The target is an acyl carrier protein from Clostridia.

Target sequence: MVGIKGVIQLPESIFAKIKPVLEEQFIFEGELTLKTRFLEDLGADSLDIVQLLSDLEDMFDIKMPPEDLVNIQTVGDIVDYIARHTSPAQ

Starting nanobody, numbered sequentially along the chain: QVQLVESGGGLVQSGDSLRLSCTASGRIDPGYILGWYRQAPGKRRELVADIFPGDITNYADSVKGRFTISRDNTKDTVYLQMNSLKPEDTAVYYCNAIDLYTRESYWGKGTQVTVSS

Predicted complex (target, then binder):
């Protein structure tokens, strides 16, 4: 926790931005959390993943190349990825 | 540009097996997602199975344990082995390829699978 300047995007802030996107794209019973799994819990297929990636790249102004996606299984994984690839000064 | 051609469909009896093949006219990059979708009369197109880079597979609940997706990159081909077929598996089966770098999606024309009781 850095906390001194407010230029650091916390995982909770990123999750709050992503949550409406996921809720619009997927029908999911229960509460979305950082532990929610894309395939097993949301039933995401390949087309869903491509659409989501495009939306997130636009929203956060980042790139998410395929080689980075191999280790992404949960909403938390995406949030952590975005945190690492987003400019801290913005 | 990738063109996809499905084959292997047909009319079979309940309990039979079929293997679908989908061959690309161009090189399928190992980084593509390949998949099989199906559409029954009066229903929306649904995922049957897909295979991600690194051979990570995903299946619809209705086909788990009965269907197996695989790919042969040397032949630019994806397969769907369908065992223990049921009348509810009756549908047109479509091959799909997604280029994750360009986000472009390519579809075959489909192959009919009909399972009689």
């Amino acid at each position: 926790m850095v906390g001194i300047k407010g230029v650091i995007q916390l995982p909770e802030s990123i999750f709050a931005k992503i949550k409406p996107v996921l809720e619009e794209q997927f029908i999911f019973e229960g509460e979305l959390t950082l532990k929610t799994r894309f395939l097993e819990d949301l039933g995401a297929d390949s087309l869903d993943i491509v659409q989501l990636l495009s939306d997130l790249e636009d929203m956060f102004d980042i790139k998410m190349p395929p080689e980075d996606l191999v280790n992404i299984q949960t909403v938390g994984d995406i949030v952590d990825y975005i945190a690492r690839h987003t400019s801290p000064a913005q | 540009q990738v063109q996809l051609v499905e084959s292997g469909g047909g009319l079979v009896q309940s309990g039979d097996s079929l293997r679908l093949s989908c061959t690309a006219s161009g090189r399928i990059d190992p980084g593509y997602i390949l998949g099989w979708y199906r559409q029954a009369p009066g229903k929306r197109r649904e995922l049957v199975a897909d295979i991600f880079p690194g051979d990570i597979t995903n299946y619809a609940d209705s086909v788990k344990g009965r269907f197996t997706i695989s790919r042969d990159n040397t032949k630019d081909t994806v397969y769907l082995q369908m065992n223990s077929l049921k009348p509810e598996d009756t549908a047109v089966y479509y091959c799909n390829a997604i280029d994750l770098y360009t986000r472009e999606s390519y579809w075959g024309k489909g192959t009919q699978v009909t399972v009689s009781s």

All structures and binding outcomes here are computed predictions, not measurements.

## Step 1: Asp55Asn/Ile98Phe

These edits remove a charge from the binder's CDR2 and add an aromatic ring to CDR3. The starting design has no reliable placement on the target, so neither old residue has assignable contacts. Together the edits make predicted binding weaker, and both are dropped. The variant cannot be placed reliably either, leaving no contacts to explain the result.

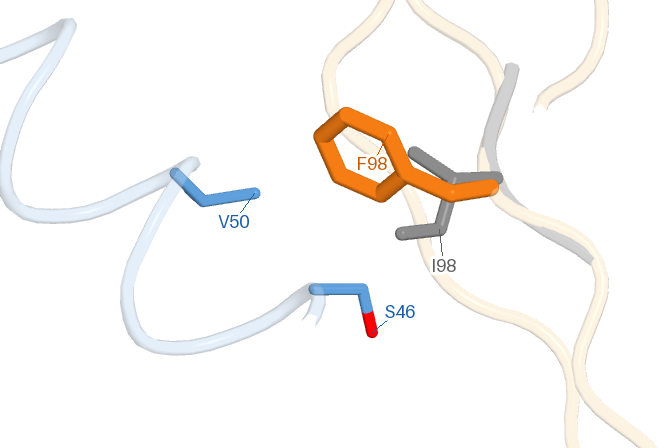
Ile98Phe, with the old side chain in gray, the new one in orange, and target Ser46 and Val50 in blue. Dashes in these pictures mark polar contacts in a single prediction; the text follows the consensus of the predictions, so the two can differ.

## Step 2: Leu100Tyr

Binder Leu100 is in CDR3, its partners likewise unknown. With tyrosine, predicted binding increases, and this variant becomes the parent. Tyr100 lies against target Leu53, Pro65, Pro66 and Leu69 and hydrogen-bonds to the Met64 backbone. A ring with a polar tip probably suits this nonpolar patch with its accessible backbone.

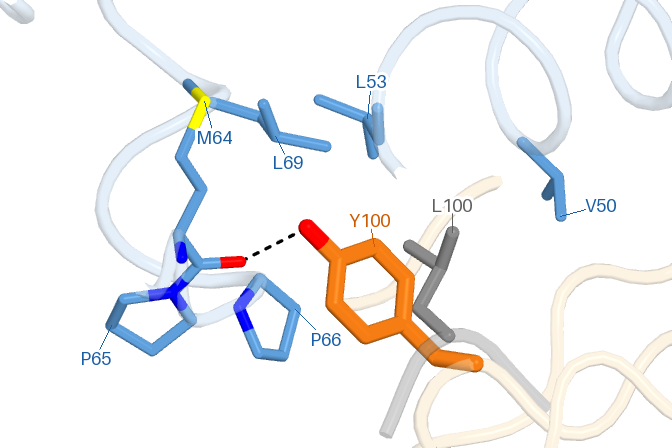
Leu100Tyr with target Leu53, Met64, Pro65, Pro66 and Leu69.

## Step 3: Phe52Tyr

In CDR2, Phe52 contacts target Ser46, Ile49 and Leu69. Next to the parent, the Phe52Tyr variant is predicted to bind better, and the edit is kept. Tyr52 trades target Leu69 for Leu39 and hydrogen-bonds to the Ser46 backbone. Binder Ile33 also reaches Ser46, and binder Asn58 bonds to the target's Ala44 backbone. The gain may reflect the loop settling in this particular parent more than any single bond.

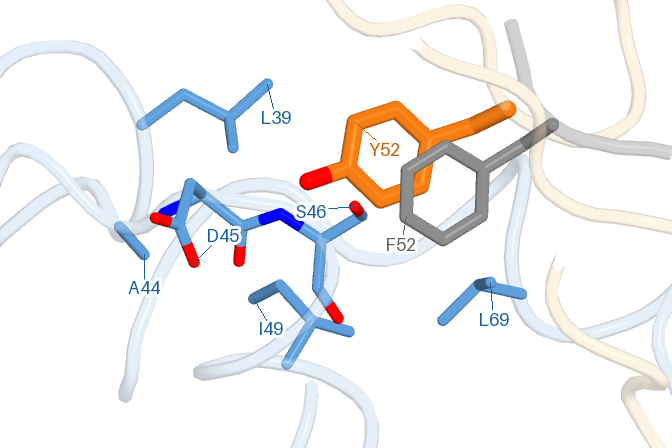
Phe52Tyr among target Leu39, Ala44, Ser46, Ile49 and Leu69.

## Step 4: Tyr32Trp/Arg103Lys

Tyr32 in CDR1 has no consistent target contact. Arg103 in CDR3 rests on target Val50, hydrogen-bonds to Ser54 and forms a salt bridge with Glu57. The pair of edits makes modelled binding stronger, and both carry forward.

Lys103 retains Val50 and the salt bridge, loses the hydrogen bond, and lies along target Leu53 and Ser54. Trp32 has no steady contact either, and binder Ile33 eases off Ser46. Lysine's flexible chain may fit this helix better, but neither edit is tested alone, so the credit stays unassigned.

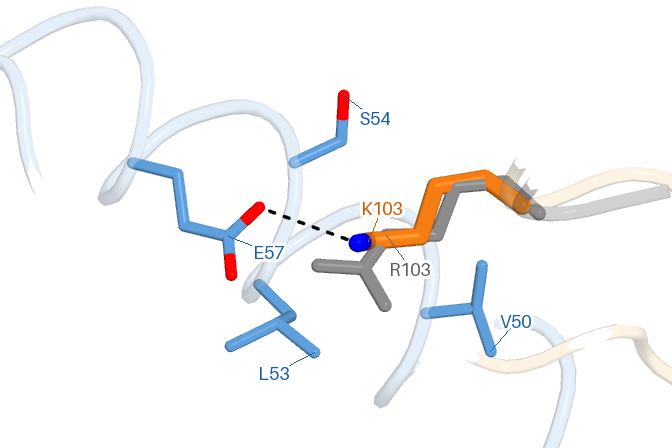
Arg103Lys beside target Val50, Leu53, Ser54 and Glu57.

## Step 5: Ile98Leu

Ile98 in CDR3 sits against target Ser46, Leu47 and Val50. Leucine brings a large decrease in predicted binding, so the parent stays. Leu98 reaches the same residues, but its surroundings change: binder Tyr37 loses its hydrogen bond to target Ser46, binder Asp50 stops packing there, and Tyr100 swaps target Leu53 for Val50. Moving the side chain's branch point seems enough to disturb a close fit.

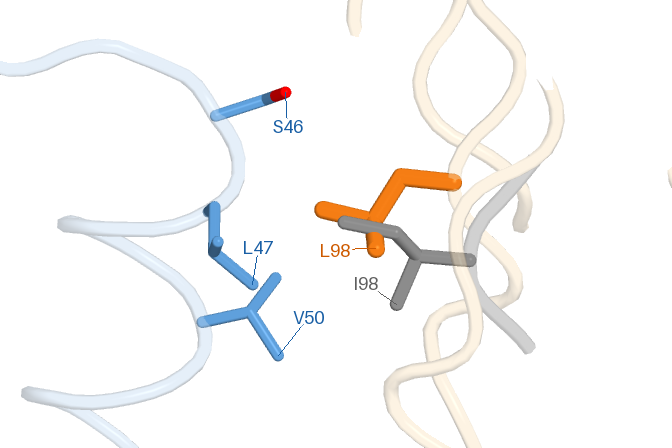
Ile98Leu with target Ser46, Leu47 and Val50.

## Step 6: Tyr52Glu

Binder Tyr52 covers target Leu39, Ser46 and Ile49 and bonds to the Ser46 backbone. Compared with the parent, the glutamate variant is predicted to bind far worse and is discarded. Glu52 only grazes Ser46, the binder shifts, and its Tyr37 and Asp50 each lose a hydrogen bond to that serine. A carboxylate is probably a poor substitute for a ring beside these nonpolar residues.

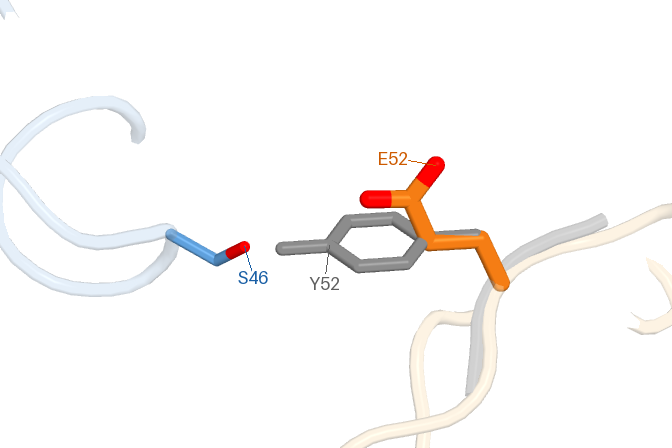
Tyr52Glu overlaid near target Ser46.

## Step 7: Ile33Lys

Ile33 in CDR1 only brushes target Ser46 and Val50. Ile33Lys makes computed binding much weaker and is not kept. The variant has no dependable docked arrangement, so contacts cannot show why. One possibility is that a long, charged side chain has no room so close to the interface.

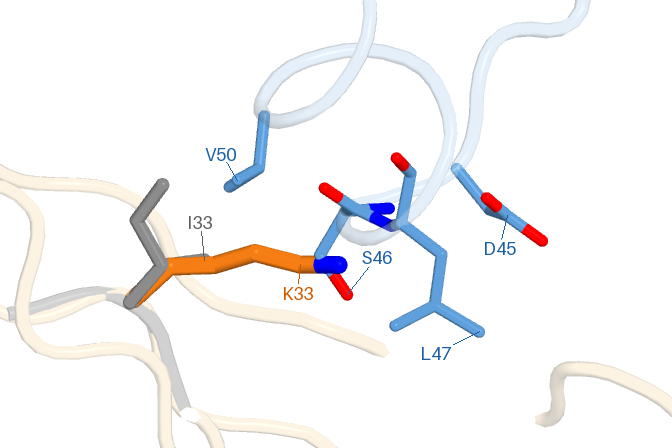
Ile33Lys overlaid near target Asp45, Ser46, Leu47 and Val50.

## Step 8: Pro53Leu

Pro53 in CDR2 meets target Pro66 and Leu69. Predicted binding decreases with leucine, so proline stays. The new side chain holds only Pro66, while binder Tyr37 and Tyr52 lose their hydrogen bonds to target Ser46. Proline's rigid ring may shape the loop as well as supplying contact.

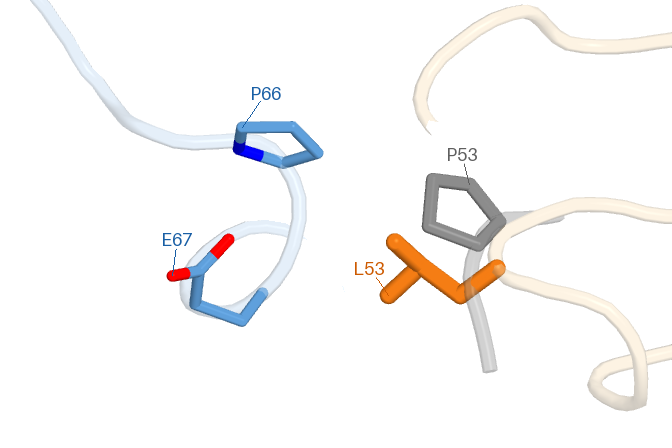
Pro53Leu overlaid beside target Pro66 and Glu67.

## Step 9: Asp50Glu

Asp50 in CDR2 nestles against target Ser46, hydrogen-bonding to both its side chain and its backbone. Against the parent, the Asp50Glu variant is expected to bind far worse, and it is set aside. Glu50 keeps only the side-chain bond. Binder Tyr52 also loses its backbone bond, and framework contacts with target Asp45 and Leu47 thin out. Since the charge is unchanged, the extra length is the likely problem.

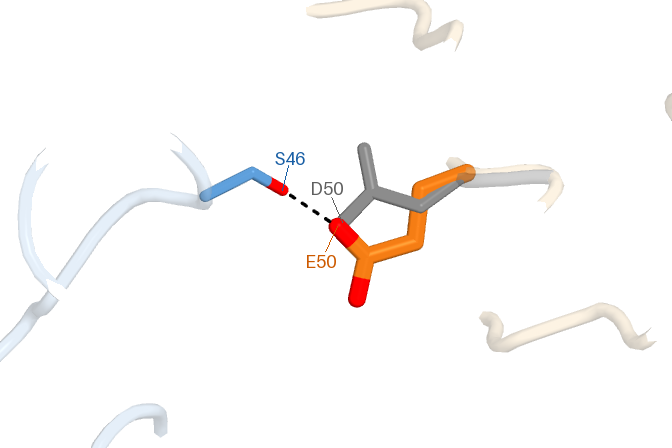
Asp50Glu overlaid at target Ser46.

## Step 10: Asp50Asn

Here the same binder aspartate that grips target Ser46 becomes a neutral amide of similar size. Asp50Asn makes predicted binding much weaker, and Asp50 remains. Asn50 bonds to the serine's side chain but loses the backbone bond and the packing. Taken with glutamate, this suggests that the site needs both a carboxylate and a short reach.

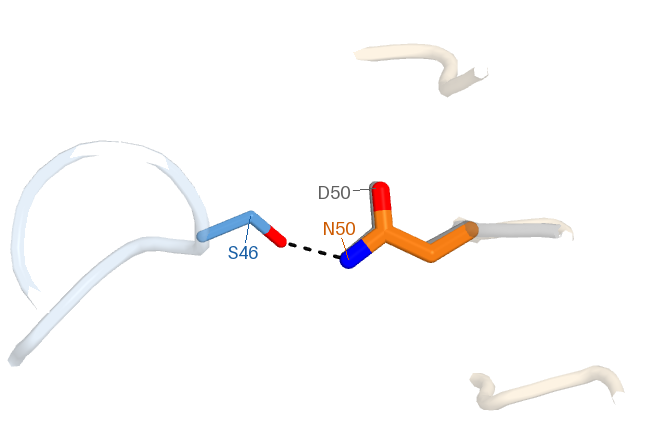
Asp50Asn overlaid at target Ser46.

## Step 11: Ile56Leu

Ile56 in CDR2 leans on target Val70. The modelled change in binding is a decrease, so the parent is retained. Leu56 contacts target Leu39 instead, and binder Lys103 loses target Leu53. The new contact apparently does not make up for leaving Val70.

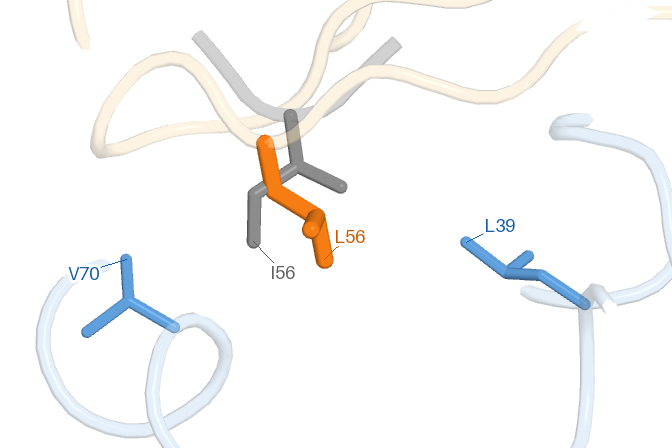
Ile56Leu with target Leu39 and Val70.

## Step 12: Ser105Ile

Ser105 in CDR3 makes only glancing contact with target Leu47. Next to the parent, the Ser105Ile variant is predicted to bind better, and it becomes the new parent. Ile105 packs against that leucine, with no contact changes elsewhere. Replacing a small polar group with a branched hydrocarbon probably buries more of the leucine.

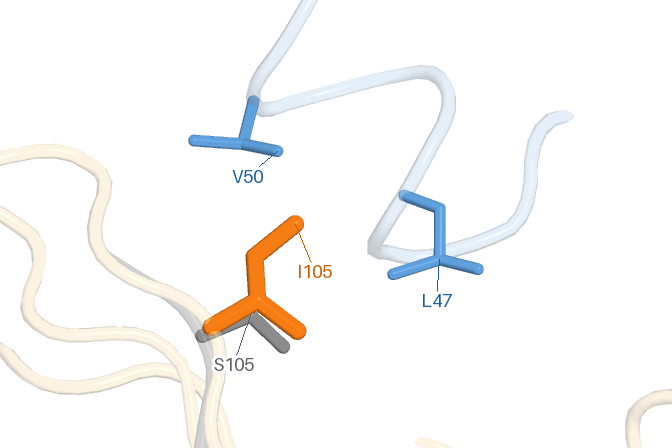
Ser105Ile beside target Leu47 and Val50.

## Step 13: Tyr100Trp

Binder Tyr100 now contacts target Leu53, Met64, Pro65, Pro66 and Leu69, and bonds to the Met64 backbone. Tyr100Trp makes computed binding much weaker and is dropped. Trp100 preserves all those interactions, while binder Lys103 loses target Leu53 and binder Ile33 gains Ser46. The larger ring may crowd the site, but the contacts do not explain so large a loss.

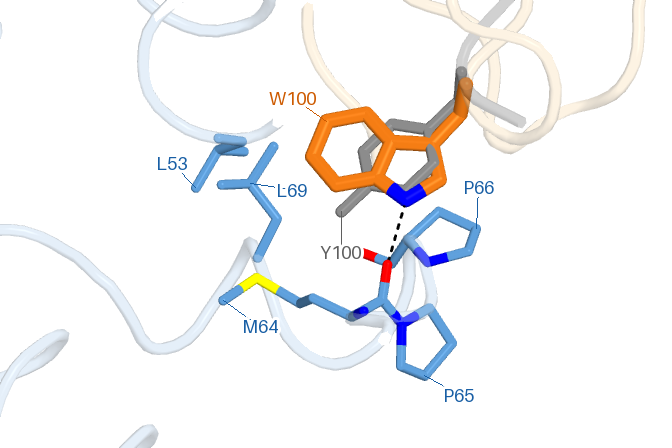
Tyr100Trp among target Leu53, Met64, Pro65, Pro66 and Leu69.

## Step 14: Ile56Gly

This edit removes the CDR2 side chain that rests on target Val70. Predicted binding decreases sharply, so Ile56 stays. Gly56 hardly reaches the valine. Binder Tyr52 picks up target Leu69 and Val70, and both it and Asp50 lose their bonds to the Ser46 backbone. Isoleucine may therefore brace CDR2, a job that leucine's bulk could partly do and glycine cannot.

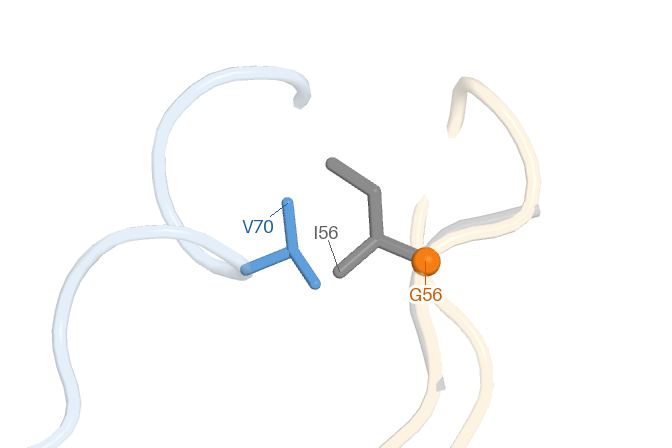
Ile56Gly overlaid near target Val70.

## Step 15: Tyr100Gly

Glycine removes the CDR3 ring that spans target Leu53, Met64, Pro65, Pro66 and Leu69. Relative to the parent, this variant is predicted to bind worse and is not carried forward. Gly100 only skims the target loop, without the hydrogen bond, and binder Pro53 and Ile56 lose their packing. Binder Tyr101 gains contact with target Pro65 and a hydrogen bond to Glu67, which may explain why glycine costs less than tryptophan.

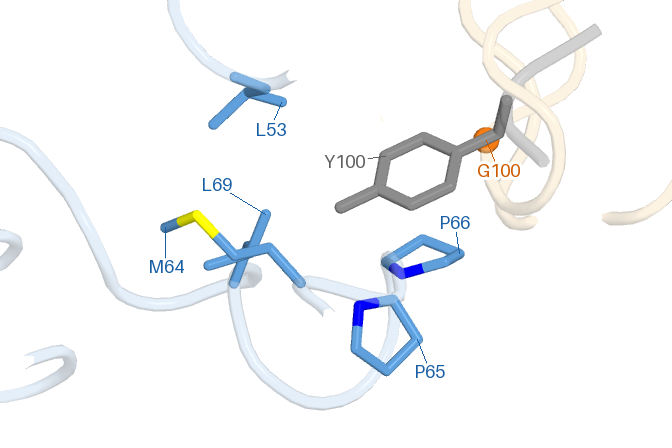
Tyr100Gly with target Leu53, Met64, Pro65, Pro66 and Leu69.

## Step 16: Tyr52Phe

This reverses step 3, taking the hydroxyl off binder Tyr52, which contacts target Leu39, Ser46 and Ile49. The edit makes predicted binding about the same, and the parent keeps tyrosine. Phe52 holds the same packing without the bond to the Ser46 backbone. In this background the ring seems to matter more than the hydroxyl, a reminder that an edit's value can depend on the rest of the design.

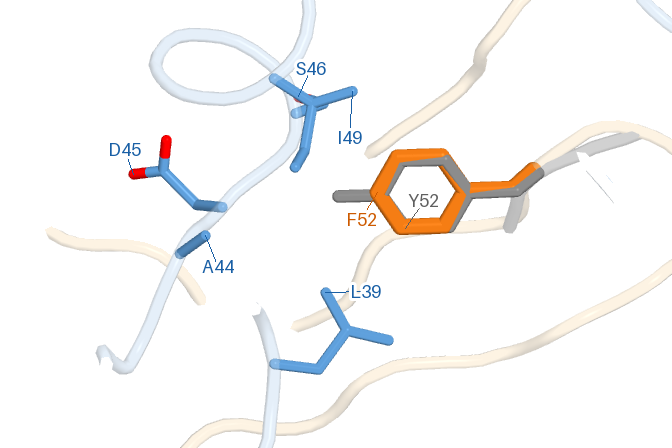
Tyr52Phe among target Leu39, Ala44, Asp45, Ser46 and Ile49.

## The resulting design

The best design is the parent from step 12, carrying Tyr32Trp/Phe52Tyr/Leu100Tyr/Arg103Lys/Ser105Ile. It is predicted to bind far better than the start, with a confidently modelled interface.

Final sequence: QVQLVESGGGLVQSGDSLRLSCTASGRIDPGWILGWYRQAPGKRRELVADIYPGDITNYADSVKGRFTISRDNTKDTVYLQMNSLKPEDTAVYYCNAIDYYTKEIYWGKGTQVTVSS

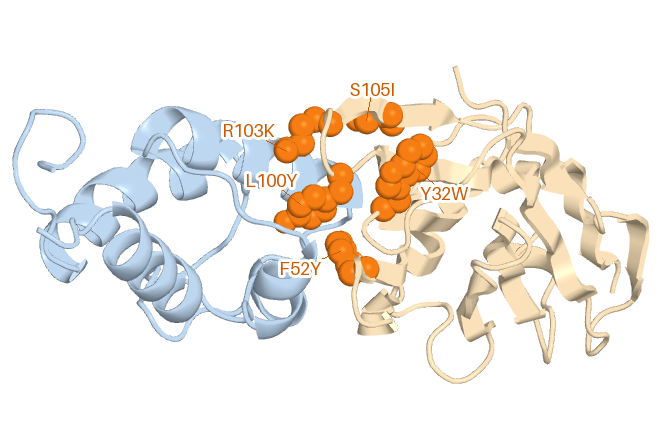
The whole complex, with the target in pale blue, the binder in pale orange, and side chains that differ from the start as orange spheres.

## What this target wants

The predictions favor a precise polar grip on target Ser46, surrounded by nonpolar packing. Binder Asp50 supplies the short carboxylate, helped by hydrogen bonds from Tyr37 to Ser46 and from Asn58 to the target's Ala44 backbone. Tyrosine or phenylalanine at binder position 52 covers target Leu39 and Ile49, while binder Ile98, Ile105 and Trp107 gather around target Leu47.

Around the target's Met64 to Pro66 loop, they favor tyrosine at binder position 100, with binder Pro53 and Ile56 extending the contact to Leu69 and Val70. Binder position 103 offers a positive charge to target Glu57.

The predictions argue against lysine at binder position 33, glutamate at 52, leucine at 53, and glycine at 56 or 100. They also warn against assuming that conservative swaps are safe: Asp50Glu, Asp50Asn, Ile98Leu and Tyr100Trp all carry large predicted losses, so exact shape appears to matter as much as chemical class.